Designing a nanobody against a flavodoxin domain-containing protein

The target was a flavodoxin domain-containing protein from Hydrogenophaga sp., possibly just one domain of it. The site was formed mostly by loops, with contributions from helices and a strand.

Target sequence: MQNNRKLKILVGTMTNTAEYIAQAIEMDCADLVGTIEVRMMDSLDISAFEDDALYIICTSTYGAGDVPDNAKALYESLGQSPRFLGAVRYGVIALGDSAYPQTFCNGGQRFDERLTDLGAVRIGDVFRHDASAGTEPEVEGVAWCRNWLPRALATQ

Starting nanobody: QVQLQESGGGLVQAGGSLRLSCAKSGRNSRILVVGWFRQAPGKEREFVAAIDFDDDITNYADSVKGRFTILRDKGMNTAYLQMNSLEPEDTAVYYCAALIKFYGSKPPSDFWGQGTQVTVSS

Predicted starting complex, target first:
């Protein structure tokens, strides 16, 4: 375990599911890393990525494939800012519903595209949760993170 | 006062190759990461490739994988972008960016070059 590392989970949600996933990770993955911080995206901008931390983007999809309302300021700042995020390492937990295949998990995918466009490096694949699958998103998120976090720490 | 200077741009035929250089000047500092970005007329700036100077881990945009290679020099002051199999769609101004750590400074900062034009004719 690498106790001196920080994980920041940035949460975009309209209905709390992404927040519950992040809280479950905070509770059940604390043995793997020194500090886990859960932050709602509401007031954030691109400067949220200035910490010496690993990042998880945990976000739902809204409407026609958009980011949630509380994520819009952060998302827009990533598209407007001439910053280089080359030291940023992150993972993505993207929520969606396969009943809407044209927009499935697009909230998380849009964040992934913008972070990659700024030189940030995604560790592993985007994890996609499907509301139509009948599975529990908190259980899936914790299982994913317990696999993902040791791999992400090894890139430090 | 750190400056990044790009060089190596120019006009090339489709299928050809170019090699861009990004050289850092300025003392009491070192490069942590270099990235290349590009911006075509009327389009947003997009990421192309990056290299971490500590462990040489690289990453590439999907549009350039297998055609472009990012490298650095042993002197830790220069990065290169080898661009092979160029197509007209690669035409853009190419910018280097670097995350720079200064002696005695806690947070690194990002710096950007002025850009170098690459034009690929058909």
């Amino acid at each position: 375990m690498q106790n001196n590392r920080k994980l920041k989970i940035l949460v975009g949600t309209m209905t709390n599911t992404a927040e519950y996933i992040a809280q479950a990770i905070e509770m059940d993955c604390a043995d793997l890393v020194g500090t886990i911080e859960v932050r709602m995206m509401d007031s954030l901008d691109i400067s949220a990525f200035e910490d010496d931390a690993l990042y998880i983007i945990c976000t739902s999809t809204y409407g026609a494939g958009d980011v949630p309302d509380n994520a819009k300021a952060l998302y827009e700042s990533l598209g407007q800012s001439p910053r280089f995020l080359g030291a940023v390492r992150y993972g993505v937990i993207a929520l969606g519903d396969s009943a809407y295949p044209q927009t499935f998990c697009n909230g998380g995918q849009r964040f992934d595209e913008r972070l990659t466009d700024l030189g940030a490096v995604r560790i592993g694949d985007v994890f996609r949760h499907d509301a139509s699958a009948g599975t529990e998103p908190e259980v899936e998120g914790v299982a994913w993170c317990r696999n993902w976090l040791p791999r992400a720490l090894a890139t430090q | 006062q750190v400056q990044l200077q790009e060089s190596g741009g120019g006009l090339v035929q489709a299928g050809g190759s170019l090699r861009l250089s990004c050289a850092k000047s300025g003392r009491n500092s070192r490069i942590l990461v270099v990235g290349w970005f590009r911006q075509a007329p009327g389009k947003e700036r997009e990421f192309v490739a990056a290299i971490d100077f500590d462990d040489d881990i690289t990453n590439y945009a999907d549009s350039v994988k297998g055609r472009f290679t990012i490298l650095r020099d042993k002197g830790m002051n220069t990065a290169y972008l080898q661009m092979n199999s160029l197509e007209p769609e690669d035409t853009a101004v190419y910018y280097c960016a670097a995350l720079i750590k200064f002696y005695g400074s806690k947070p690194p900062s990002d710096f950007w070059g002025q850009g170098t034009q690459v034009t690929v004719s058909s």

All structures and binding outcomes here were computed rather than measured. Numbering is sequential along each chain, not by antibody convention.

At the start, the nanobody's Val33, Phe37, Ala97, Asp110 and Trp112 surrounded the target's Phe84. Its Asp110 and Asp52 formed salt bridges with the target's Arg83 and Arg89, respectively. This design was the initial running best.

The first variant had tryptophan in place of Gly35 in CDR1 and leucine in place of Ala50 in CDR2, and was predicted to bind far worse. Both small residues had grazed the target's Phe84, and the variant had no reliable docked structure. Crowding was plausible, from either change.

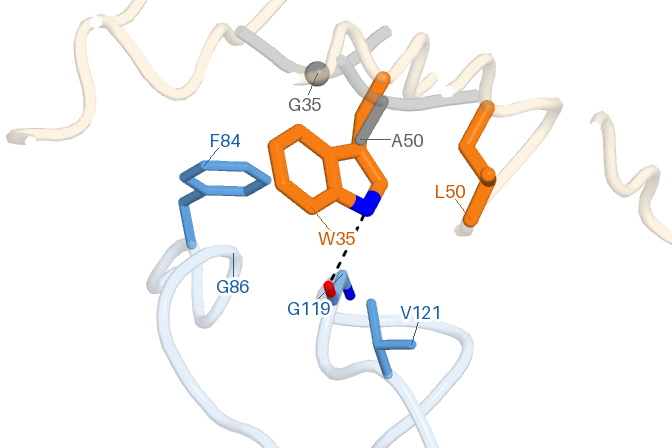
Tryptophan at 35 and leucine at 50 with target Phe84, Gly86, Gly119 and Val121; old side chains are gray, new ones orange and target residues blue. Here and below, any dashes link polar atoms that lie close in one sampled model; the text counts only contacts that most of the models share.

Threonine in place of Val33, in CDR1, was predicted to weaken binding greatly. Valine had rested against the target's Phe84 and Gly86, whereas the variant could not be placed with confidence. Threonine swaps a methyl for a hydroxyl, which perhaps lacked a partner there.

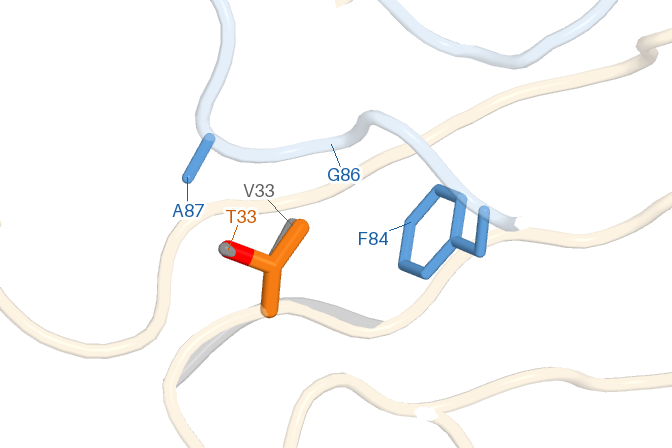
Threonine at 33, laid onto the earlier pose, with target Phe84, Gly86 and Ala87.

With asparagine in place of Gly35 and glycine in place of Asp110 in CDR3, predicted binding was sharply reduced. No dependable complex emerged. The pair added bulk beside the target's Phe84 and removed the charge facing its Arg83, and either could have mattered.

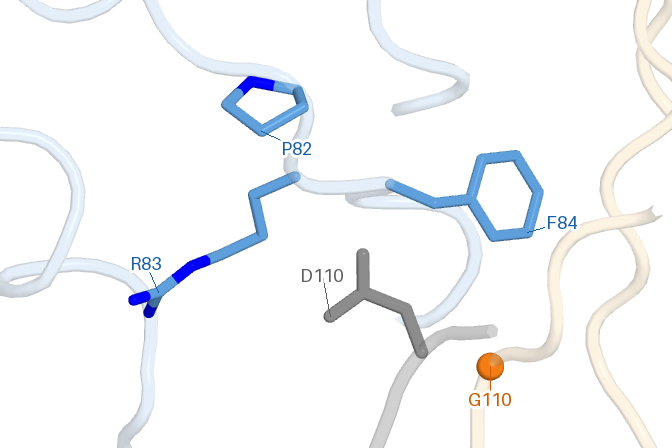
Glycine at 110 with target Pro82, Arg83 and Phe84.

Valine in place of Leu99 and leucine in place of Pro108, both in CDR3, were predicted to strengthen binding greatly. Leu99 had touched only the target's Ala87, while valine also met Phe84 and Gly86, and the nanobody's Val33 now reached Ala87. Leu108 made a backbone hydrogen bond with the target's Glu50, where proline, which lacks an amide hydrogen, had made no lasting contact. The credit could not be divided, and both changes entered the running best.

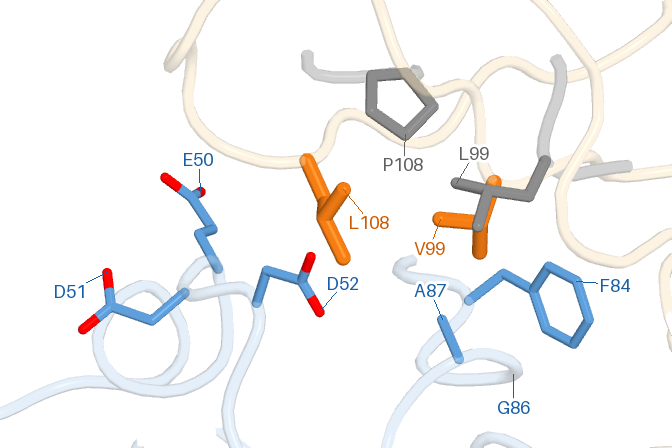
Valine at 99 and leucine at 108 with target Glu50, Asp51, Asp52, Phe84, Gly86 and Ala87.

A variant with leucine in place of both Val33 and Val99 underperformed the running best in silico. Leu99 kept valine's partners, but Leu33 lost the target's Ala87. Although the nanobody's Phe47 gained a backbone hydrogen bond with the target's Asp117, the links to its Arg89 and Glu50 disappeared. The longer side chains may have shifted the nanobody.

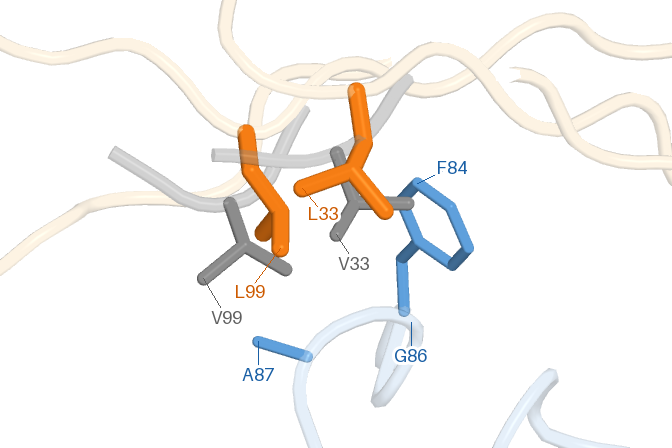
Leucines at 33 and 99 with target Phe84, Gly86 and Ala87.

Glycine in place of Asp110, this time alone, was expected to reduce affinity severely. Aspartate had lain against the target's Arg83 and Phe84, pairing with the arginine's charge and hydrogen bonding to the phenylalanine's backbone. With glycine the docking was uncertain, suggesting that this side chain was an anchor.

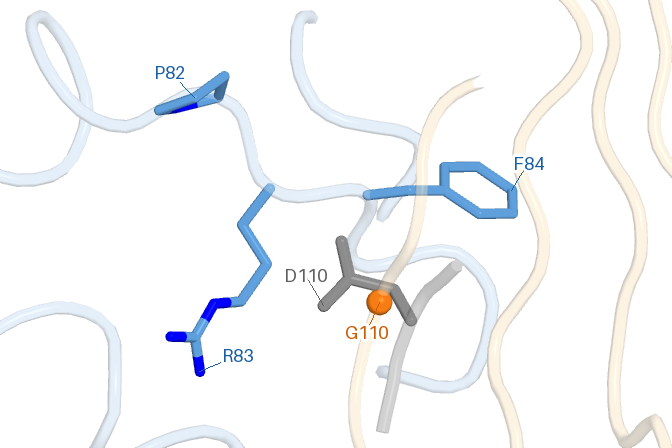
Glycine at 110 with target Pro82, Arg83 and Phe84.

Alanine in place of Val34 in CDR1, with proline in place of Ala97 in CDR3, was predicted to bind far worse. Ala97 had sat against the target's Phe84 and Val34 had only brushed it, but the variant had no trustworthy pose. Proline may have distorted the backbone, or alanine loosened the nanobody's core.

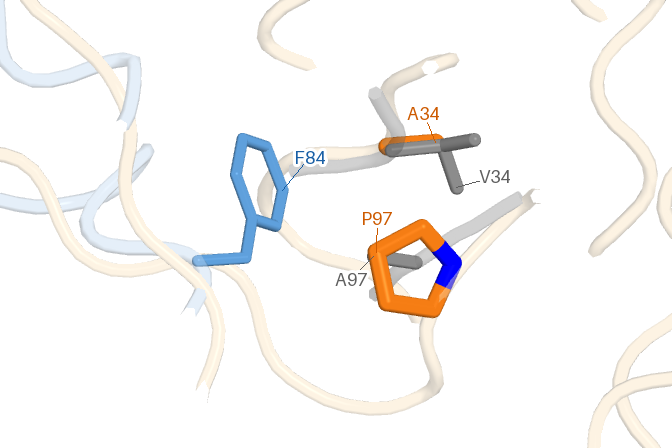
Alanine at 34 and proline at 97, laid onto the earlier pose, with target Phe84.

Predicted binding fell steeply with asparagine in place of Gly35 and isoleucine in place of Leu108. No convincing complex remained. Isoleucine could in principle have kept the backbone bond to the target's Glu50, so crowding by asparagine near Phe84 was the likelier, though unproven, cause.

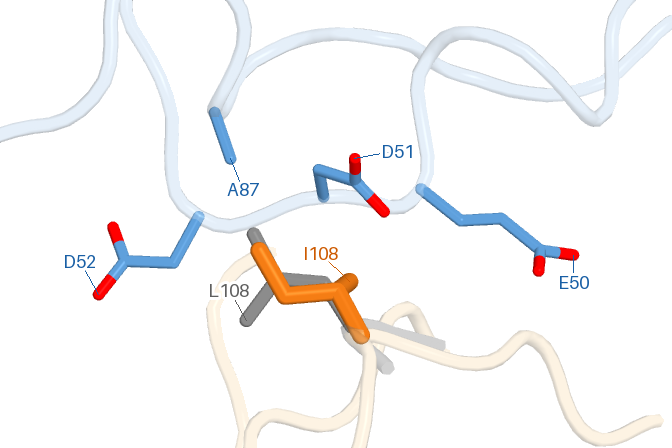
Isoleucine at 108 with target Glu50, Asp51, Asp52 and Ala87.

Lysine in place of Pro107, in CDR3, was expected to enhance affinity. Proline had scarcely reached the target's Glu50, whereas lysine lay against it and formed a salt bridge with Asp51. A long, positive side chain apparently suited this acidic loop, and the variant became the running best.

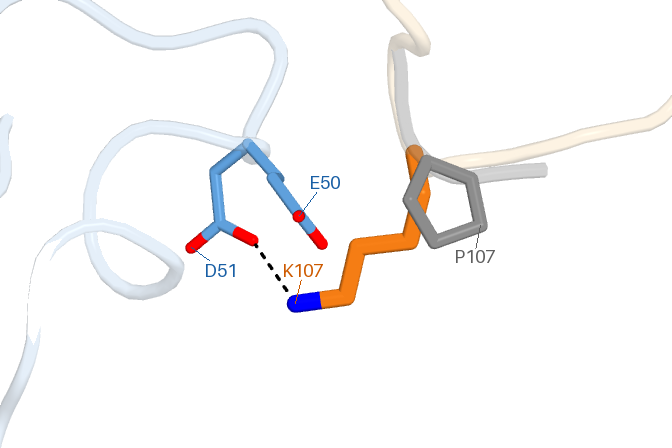
Lysine at 107 with target Glu50 and Asp51.

Aspartate in place of Val33, with tryptophan in place of Phe53 in CDR2, left predicted binding about the same. Aspartate kept valine's contacts and added a salt bridge with the target's Arg89, while neither aromatic residue engaged the target consistently. The nanobody's Leu32 and Phe47 also picked up the target's Ala87 and Asp117, respectively. Unlike threonine earlier, this polar group had a charged partner, which may have offset its burial. Neither change was kept.

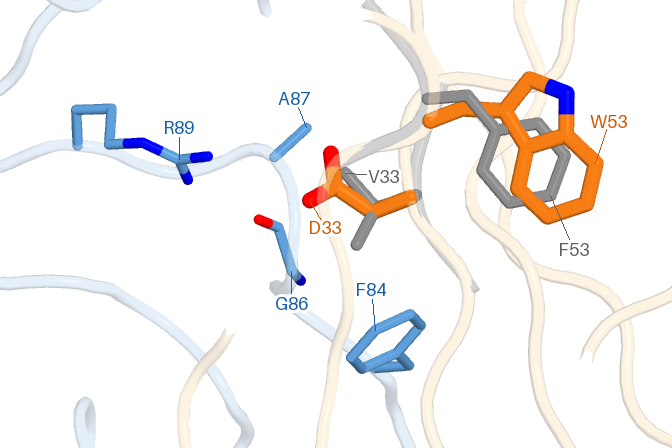
Aspartate at 33 and tryptophan at 53 with target Phe84, Gly86, Ala87 and Arg89.

With arginine in place of Lys101, in CDR3, predicted binding was essentially unchanged. Both formed a salt bridge with the target's Asp52, so either positive side chain seemed to serve. Lysine stayed.

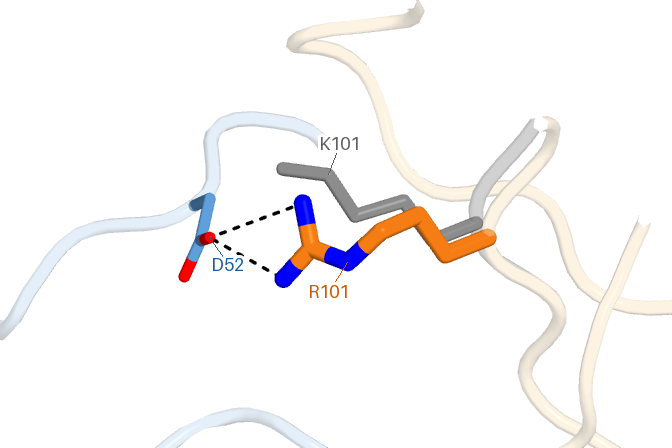
Arginine at 101 with target Asp52.

Leucine in place of Val33 and phenylalanine in place of Ala97 were predicted to weaken binding drastically. Both original residues had pressed against the target's Phe84, and the variant found no credible fit. Leu33 had previously been compatible with docking, which cast suspicion on the bulky ring at 97 without isolating it.

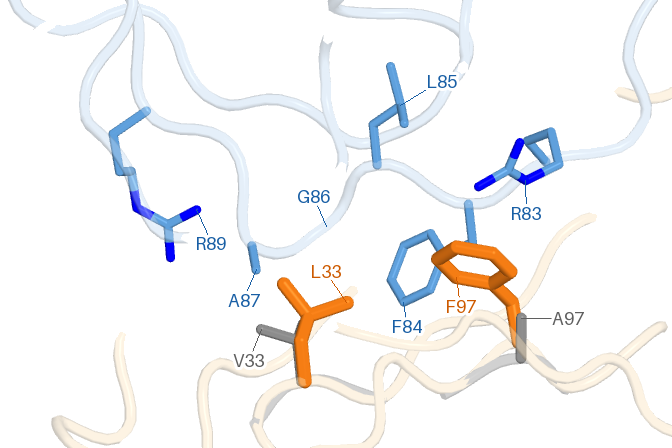
Leucine at 33 and phenylalanine at 97, laid onto the earlier pose, with target Arg83 through Ala87 and Arg89.

A variant with isoleucine in place of Leu32 in CDR1 and valine in place of Ala98 in CDR3 performed about like the running best in silico. Before and after, these positions only skimmed the target's Ala87 and Phe84, respectively. The nanobody's Val99 lost the target's Gly86 at no evident cost, and the changes were set aside.

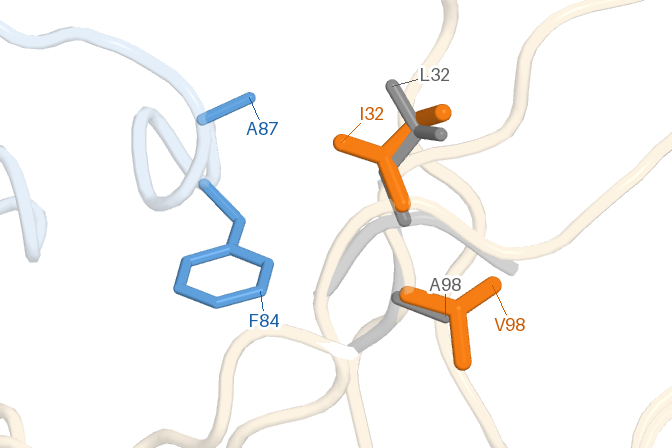
Isoleucine at 32 and valine at 98 with target Phe84 and Ala87.

Aspartate in place of Gly35 was expected to reduce affinity greatly. Glycine's light touch on the target's Phe84 gave way to an unresolved complex. This lone change suggested that the spot lacked room for a larger side chain, and burying a charge may have added to the cost.

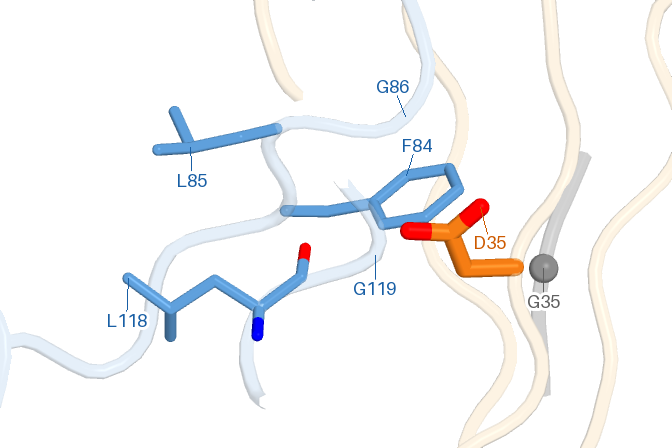
Aspartate at 35, laid onto the earlier pose, with target Phe84, Leu85, Gly86, Leu118 and Gly119.

Tyrosine in place of Gly35, with histidine in place of Asp55 in CDR2, underperformed by a wide margin in silico. The originals had made only glancing contact with the target's Phe84 and Thr155, respectively, yet no reliable pose survived. This fitted the pattern at 35, although histidine could have contributed.

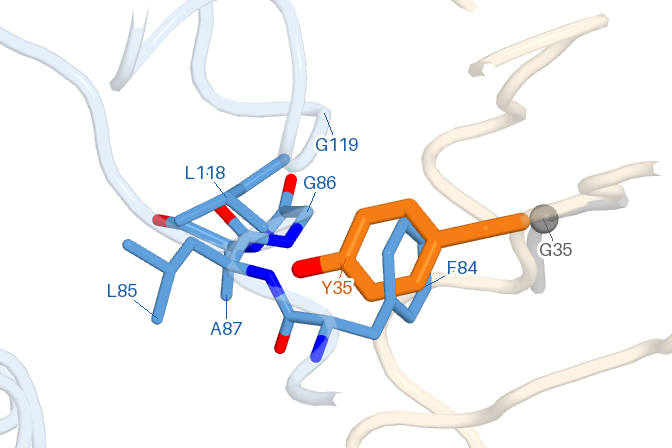
Tyrosine at 35, laid onto the earlier pose, with target Phe84 through Ala87, Leu118 and Gly119.

Serine in place of Asp55 made little difference to predicted binding. The faint contact with the target's Thr155 vanished, suggesting that it had counted for little. Aspartate was retained.

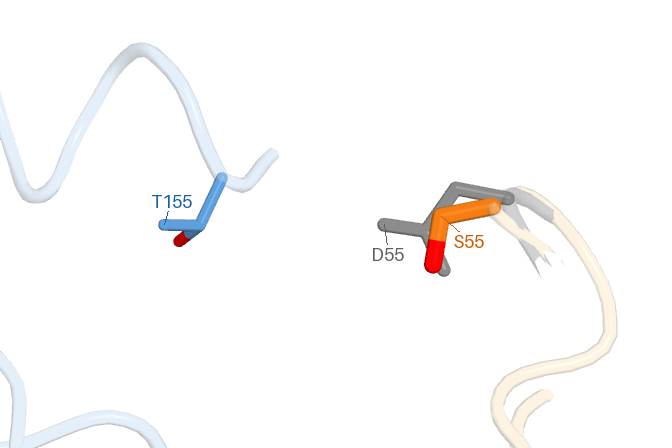
Serine at 55 with target Thr155.

Tyrosine in place of the nanobody's Asp52 in CDR2, with leucine in place of Val99, was predicted to bind worse. Tyrosine leaned on the target's Gly86 and Arg89 and hydrogen bonded to the Gly86 backbone, but gave up the salt bridge. Leu99 kept valine's partners, and Phe47 gained the target's Asp117. However, the nanobody's Val33 lost Gly86 and Ala87, and its Lys101 lost the target's Asp52. The new contacts apparently did not repay these losses, and neither change could be singled out.

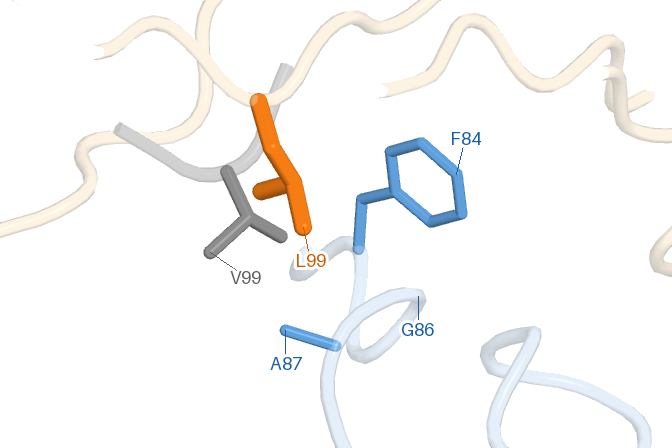
Leucine at 99 with target Phe84, Gly86 and Ala87.

The best design overall therefore carried valine in place of Leu99, lysine in place of Pro107 and leucine in place of Pro108. It was predicted to bind far better than the start, with a confidently modelled interface.

Final nanobody: QVQLQESGGGLVQAGGSLRLSCAKSGRNSRILVVGWFRQAPGKEREFVAAIDFDDDITNYADSVKGRFTILRDKGMNTAYLQMNSLEPEDTAVYYCAAVIKFYGSKKLSDFWGQGTQVTVSS

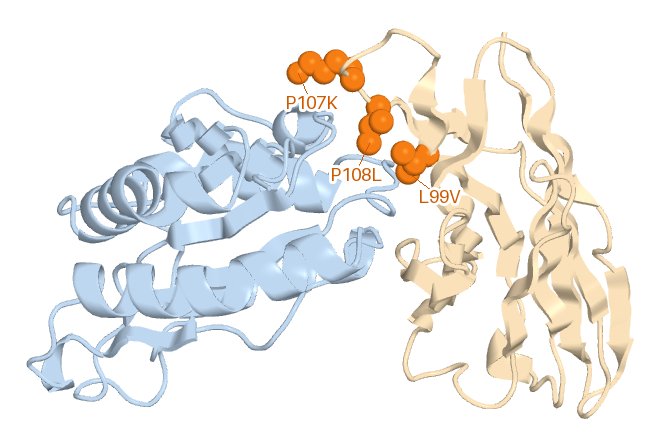
The final complex, target pale blue and nanobody pale orange, with side chains that differ from the start as orange spheres.

The predictions favored a snug pocket around the target's Phe84, with the nanobody's Phe37 and Trp112 as aromatic walls, Gly35, Ala50 and Ala97 staying small, and compact valines at 33 and 99 covering the target's Gly86 and Ala87. Around it they favored complementary charges: the nanobody's Asp110 and Asp52 facing the target's Arg83 and Arg89, and Lys107 and a positive residue at 101 facing the target's Asp51 and Asp52. Leucine at 108 supplied a backbone bond to that same acidic loop. They disfavored glycine at 110, threonine at 33 and every replacement tried for Gly35. Added bulk around Phe84, proline at 97 and loss of the aspartate facing Arg89 also looked best avoided, though these were tested only alongside other changes.